The target is the ribonuclease P protein component from the Microgenomates group.

Target sequence: MLPKKNRLTLKADFQTVLKQGKIQHAKYYAFSCVLTEAPEKKVGIIVSNKISKKAVERNKIRRAARAAAQEMLENLPNGILGVFLAKPQANLQTHGVLNKDAREVLKKVV

Starting nanobody, numbered sequentially like the target: EVQLVESGGGLVQAGGSLRLSCVASGITEPLYLMAWYRQPPGNERDWVATIQGTNISYADSVKGRFTVSRDNAKNTLYLQMNSLEPEDTATYYCWDGIRMIWGQGTLVTVSS

Backbone model:
């Protein structure tokens, strides 16, 4: 589970990352990020209700992305602020498939 | 209320070109993060291209044939599609990544 200190929570940070970041794409996720001068690494995840009306399904997609971020945390650049954006194709995929895709997109910013 | 409306779809012969438009209405801020997706018949929506600030990226299947542009004065996103192939047949959707909204789509049919 991604530690709370490594979770992006501030609305202003989400906006900065989405407006000014550099986006990378995989099959089920996109990932946008910026590098700051701070040492902390923070990752957030957005899963739209339009992908699924079922909270259980959206939470599966969030958990898979957070697991990938935790697994790769040491490899991410210091000061990274990043946001996963789930794609419509992520709906009804297994945790393992989603986790693998999330790791693939993160490899593009390592 | 913010809305995205796509237009410019239609029937075109293989090798032809089309220009799609996506007009955003009801917005008070510029178009920062925008994308084109497409949904072939019987398939899921698939990513085509993204513009984020000055950075533009394309799916491998469309690189060199498709060009994204944006006119912030008109709140419009464009997709220029050249050298169209039957495999490009799909409903094309505009997506706003800041507001997390989709357009209704415009159908492109490429015949051989």

Every structure and outcome here is computed, and none has been checked by experiment.

Is the nanobody mutant E29V predicted to bind less well than the starting design? Yes, less well. In the CDR1 loop, E29 forms a salt bridge with the target's K19. Valine has no charge and makes no lasting contact, so the lost pairing is the likely cost. The start remains our working design.

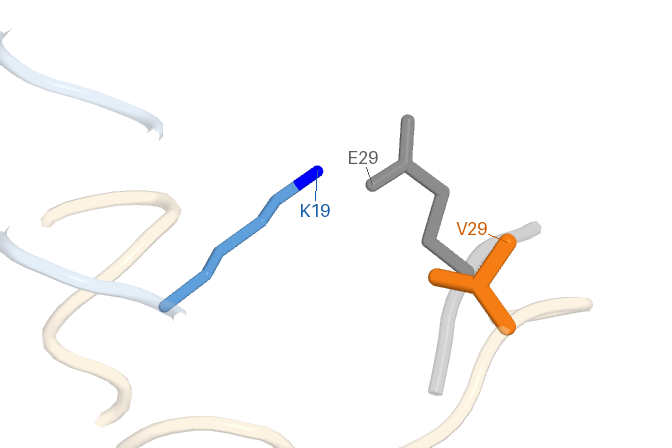
E29V beside the target's K19, with the old side chain gray, the new one orange and the target blue. In every panel, a dashed line is a polar contact in that particular model; only those that persist from model to model count as bonds in the text.

Which has the stronger predicted binding, Y32N+I98L or the working design? Neither; they look equivalent. Asparagine at CDR1 position 32 rests against the target's K19 as tyrosine did, and leucine at CDR3 position 98 keeps isoleucine's contacts with target L18 and K19. With the same partners and no gain, neither mutation is kept.

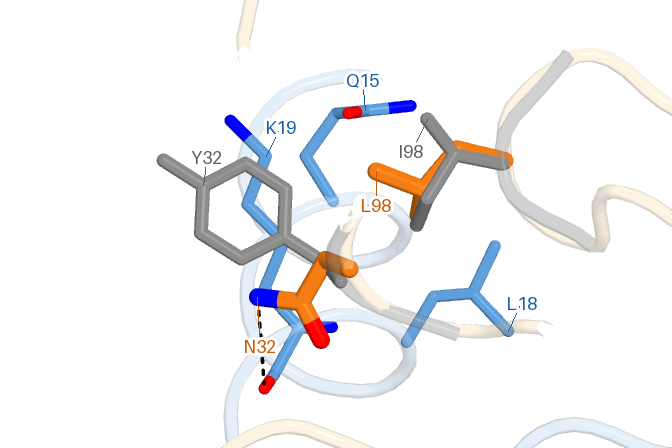
Y32N+I98L near target residues Q15, L18 and K19.

Does L33N+I98V raise predicted binding? No, it lowers it sharply, and the mutant cannot be placed reliably on the target. L33 in CDR1 normally lies against target I23. Asparagine makes that hydrophobic contact polar, while valine shortens the side chain that meets target L18 and K19. Either could be responsible.

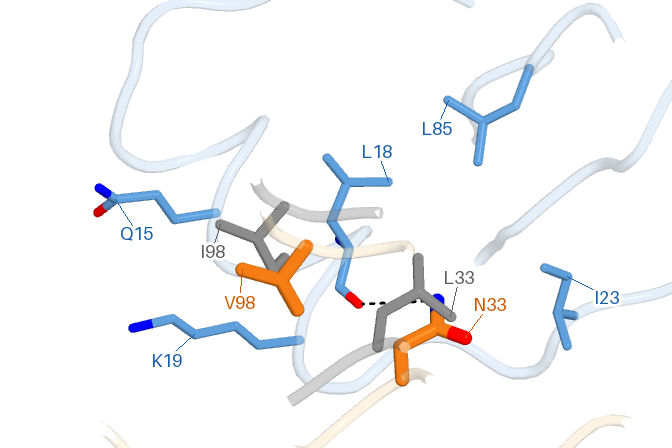
L33N+I98V with target Q15, L18, K19, I23 and L85.

Should we expect N55S+I98F to bind less well than the working design? Yes. In CDR2, N55 only grazes target G21, and serine has no stable contact at all. The larger F98 keeps target L18 and K19 and also reaches Q15. These contacts don't explain the drop, and the pair is discarded.

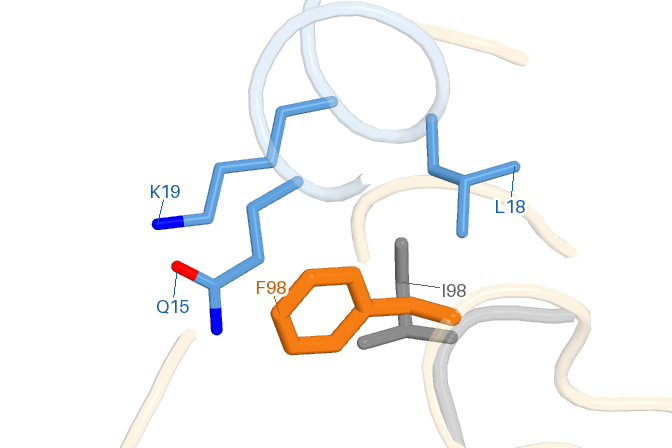
I98F beside target Q15, L18 and K19.

Between E29Y+L33I and the working design, which is modelled as the stronger binder? The working design, by far; the mutant has no dependable docking position. Tyrosine gives up the salt bridge to target K19, already a costly loss with valine. Isoleucine stays hydrophobic but branches closer to the backbone, which may fit target I23 poorly.

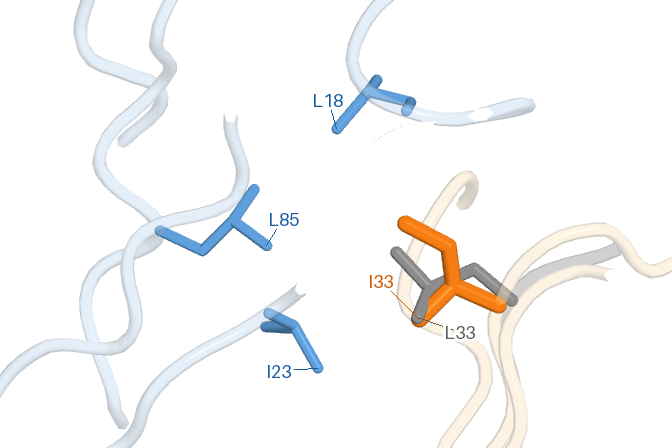
L33I among target L18, I23 and L85.

Does L33D improve computed binding? It doesn't; binding falls steeply and no convincing complex emerges. This time position 33 changes alone. Aspartate puts a charge where leucine meets target I23, and burying an unpaired charge against a hydrophobic side chain is probably too expensive.

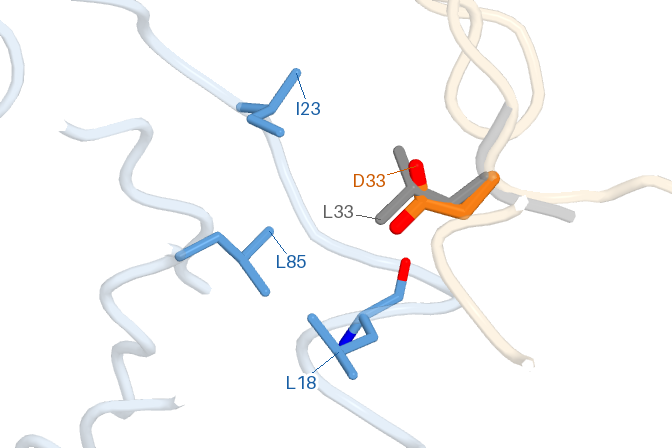
L33D overlaid on the working design's pose, with target L18, I23 and L85.

Is S57Q+G97M predicted to weaken binding? Yes, greatly, leaving the binding geometry uncertain. S57 in CDR2 brushes target I23 and H25, and G97 in CDR3 brushes target L18. Both replacements are much larger and may crowd the interface. Losing glycine could also restrict the loop's shape.

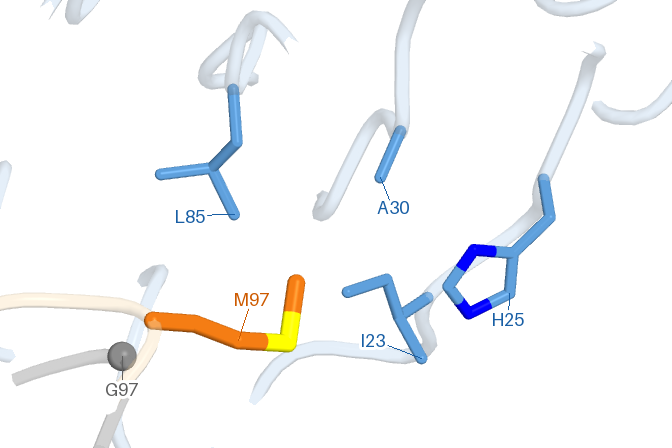
G97M with target I23, H25, A30 and L85.

Which comes out ahead in predicted binding, Y32K+L33R or the working design? The working design, by a wide margin, and the mutant finds no reliable fit. Lysine replaces a ring lying against target K19, inviting repulsion between like charges. Arginine brings another positive charge to the hydrophobic contact with target I23.

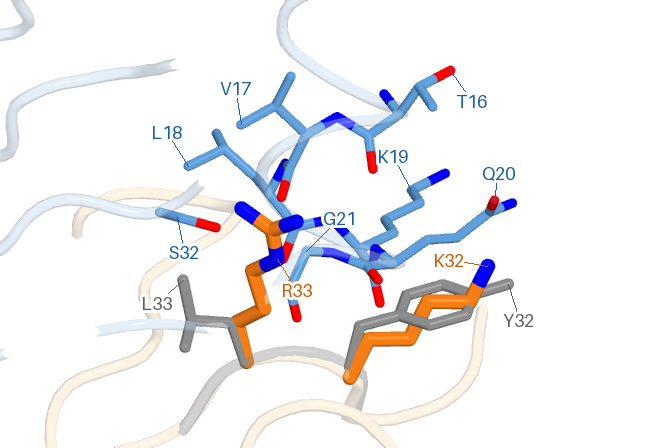
Y32K+L33R overlaid on the working design's pose, with target residues including L18, K19 and G21.

Does T50N+G97P strengthen the modelled binding? No, it weakens it. In CDR2, N50 preserves threonine's packing on target I23 and its hydrogen bond to H25. P97 trades glycine's faint contact with target L18 for an equally faint one with L85. The contacts offer little explanation, though proline's rigidity might strain CDR3.

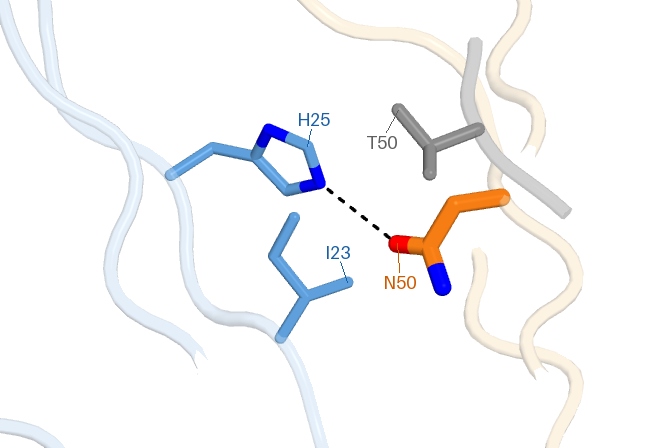
T50N next to target I23 and H25.

Is L33Q+I98T expected to bind less well than the working design? Yes, far less well, with no trustworthy placement. Two hydrophobic side chains become polar, one facing target I23 and the other L18 and K19. Both sites plausibly prefer a nonpolar partner, but this mutant can't separate their effects.

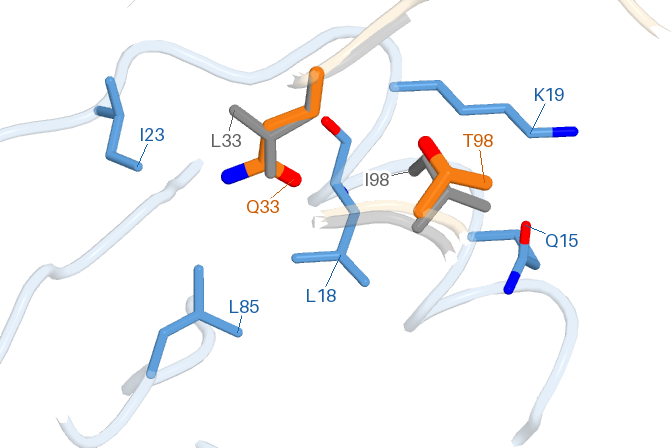
L33Q+I98T overlaid on the working design's pose, with target Q15, L18, K19, I23 and L85.

Rank S57L+I98F against the working design: which is predicted to bind more strongly? The mutant appears stronger. Leucine turns serine's glancing contact into hydrophobic packing on target I23, and F98 again adds target Q15 to L18 and K19. Since I98F lost ground alongside N55S, its companion mutation evidently matters, and the ring can't take the credit alone. Both mutations enter the working design.

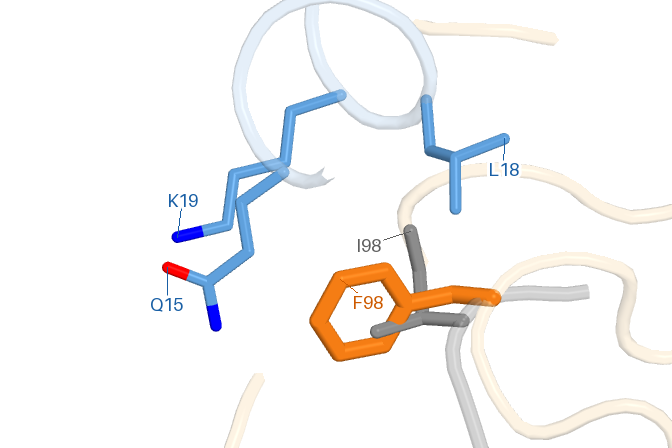
I98F against target Q15, L18 and K19.

Does T50Q+M100F raise predicted binding? No, it drops heavily, and the complex becomes uncertain. Glutamine may be too long to reproduce T50's packing on target I23 and hydrogen bond to H25. In CDR3, a rigid ring may not fit where flexible M100 lies against target I46 and S48.

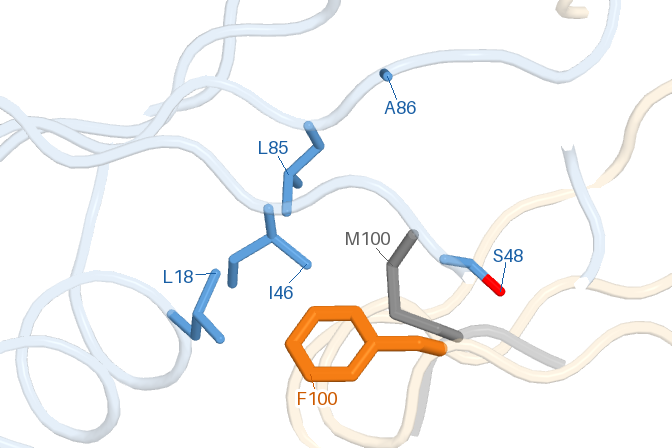
M100F with target L18, I46, S48, L85 and A86.

Is L57P+M100Q modelled to bind less well than the working design? No, it binds better in the prediction. P57 keeps target I23 and adds H25, perhaps because its compact ring sits well against both. Q100, flexible like methionine, holds on to target I46 but loses S48. The nanobody's W95 also comes to rest on target L85. The gain belongs to the pair, and both are carried forward.

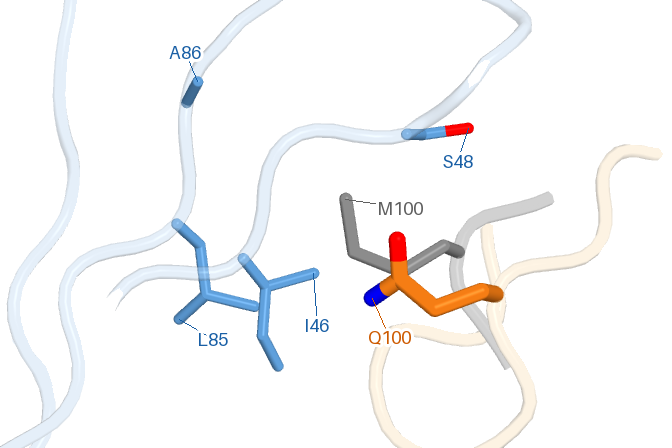
M100Q near target I46, S48, L85 and A86.

Which should bind more strongly by prediction, L33N+F98H or the working design? The working design, by a long way; the mutant has no credible bound arrangement. Asparagine again removes leucine's hydrophobic contact with target I23. Histidine keeps a ring at the site facing target Q15, L18 and K19, but a smaller, more polar one.

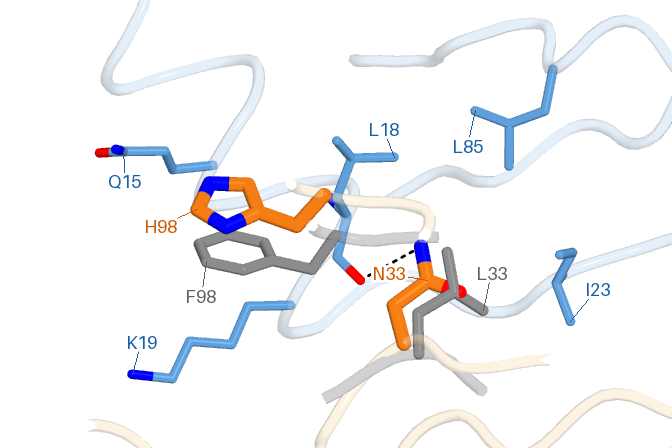
L33N+F98H with target Q15, L18, K19, I23 and L85.

Does Q52T increase computed binding? It does. In CDR2, Q52 hydrogen-bonds to the backbone of target L18, G21 and I23 and to target S32, and lies against G21 and I23. Threonine keeps only the packing on I23. Elsewhere, though, the nanobody's T50 gains packing on target H25, T54 on K22, and framework E44 on Q89. The shorter side chain may let the surfaces settle together, outweighing the lost bonds. Q52T joins the working design.

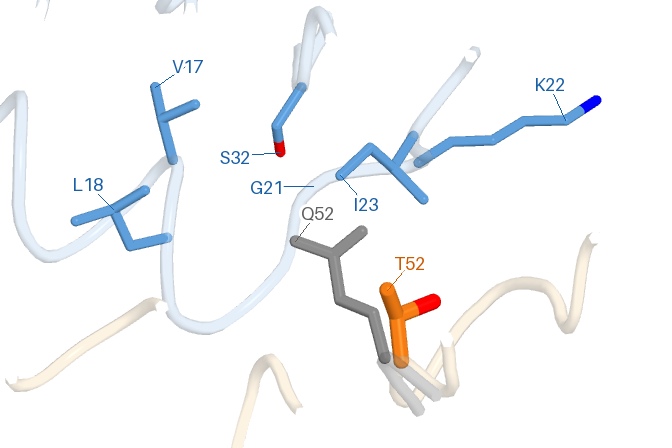
Q52T among target V17, L18, G21, K22, I23 and S32.

Is G97F+F98E predicted to bind less well than the working design? Yes, much less well, and its position on the target is unresolved. A bulky ring replaces a glycine that just skims target L18 and L85. Glutamate could in principle pair with target K19, but it gives up phenylalanine's broad contact with Q15, L18 and K19. The pair is dropped.

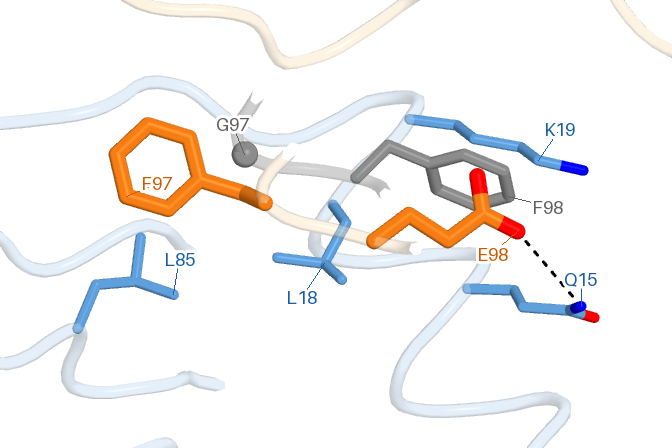
G97F+F98E with target Q15, L18, K19 and L85.

The best design is therefore the start with Q52T+S57P+I98F+M100Q. It has a confidently modelled interface and is predicted to bind far better than the original.

Final sequence: EVQLVESGGGLVQAGGSLRLSCVASGITEPLYLMAWYRQPPGNERDWVATITGTNIPYADSVKGRFTVSRDNAKNTLYLQMNSLEPEDTATYYCWDGFRQIWGQGTLVTVSS

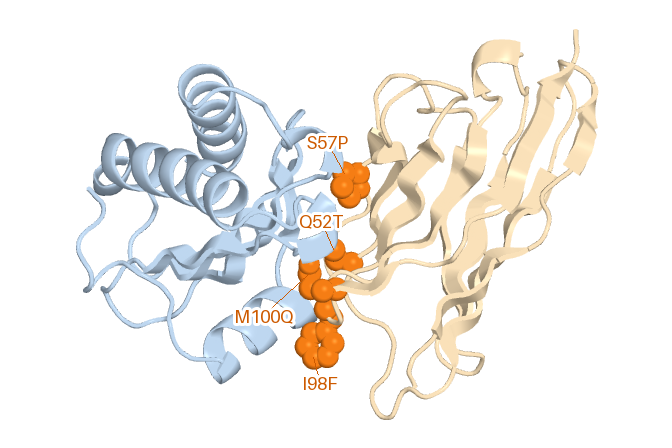
The whole final complex, with the target pale blue, the nanobody pale orange and the side chains changed from the start as orange spheres.

The predictions favor a binder that covers the target's I23 and H25 strand with compact side chains: L33, T50, T52 and P57, with T50 and framework W47 hydrogen-bonding to H25. On the neighboring helix, they favor acidic E29 opposite target K19 and a hydrophobic residue at 98 against L18, here a phenylalanine that also reaches Q15. Around these, the nanobody's W95, Q100 and W102 meet target L85, I46 and P88.

Above all, avoid replacing L33, since every mutant that does so fares far worse, though only aspartate is tested alone. Keep the charge at 29 as well. The evidence from paired mutations is less direct, but it argues against replacing G97, lengthening T50, putting a ring at 100 or making 98 polar. Extra hydrogen bonds need not help: at position 52, the predictions prefer a short threonine to a well-bonded glutamine.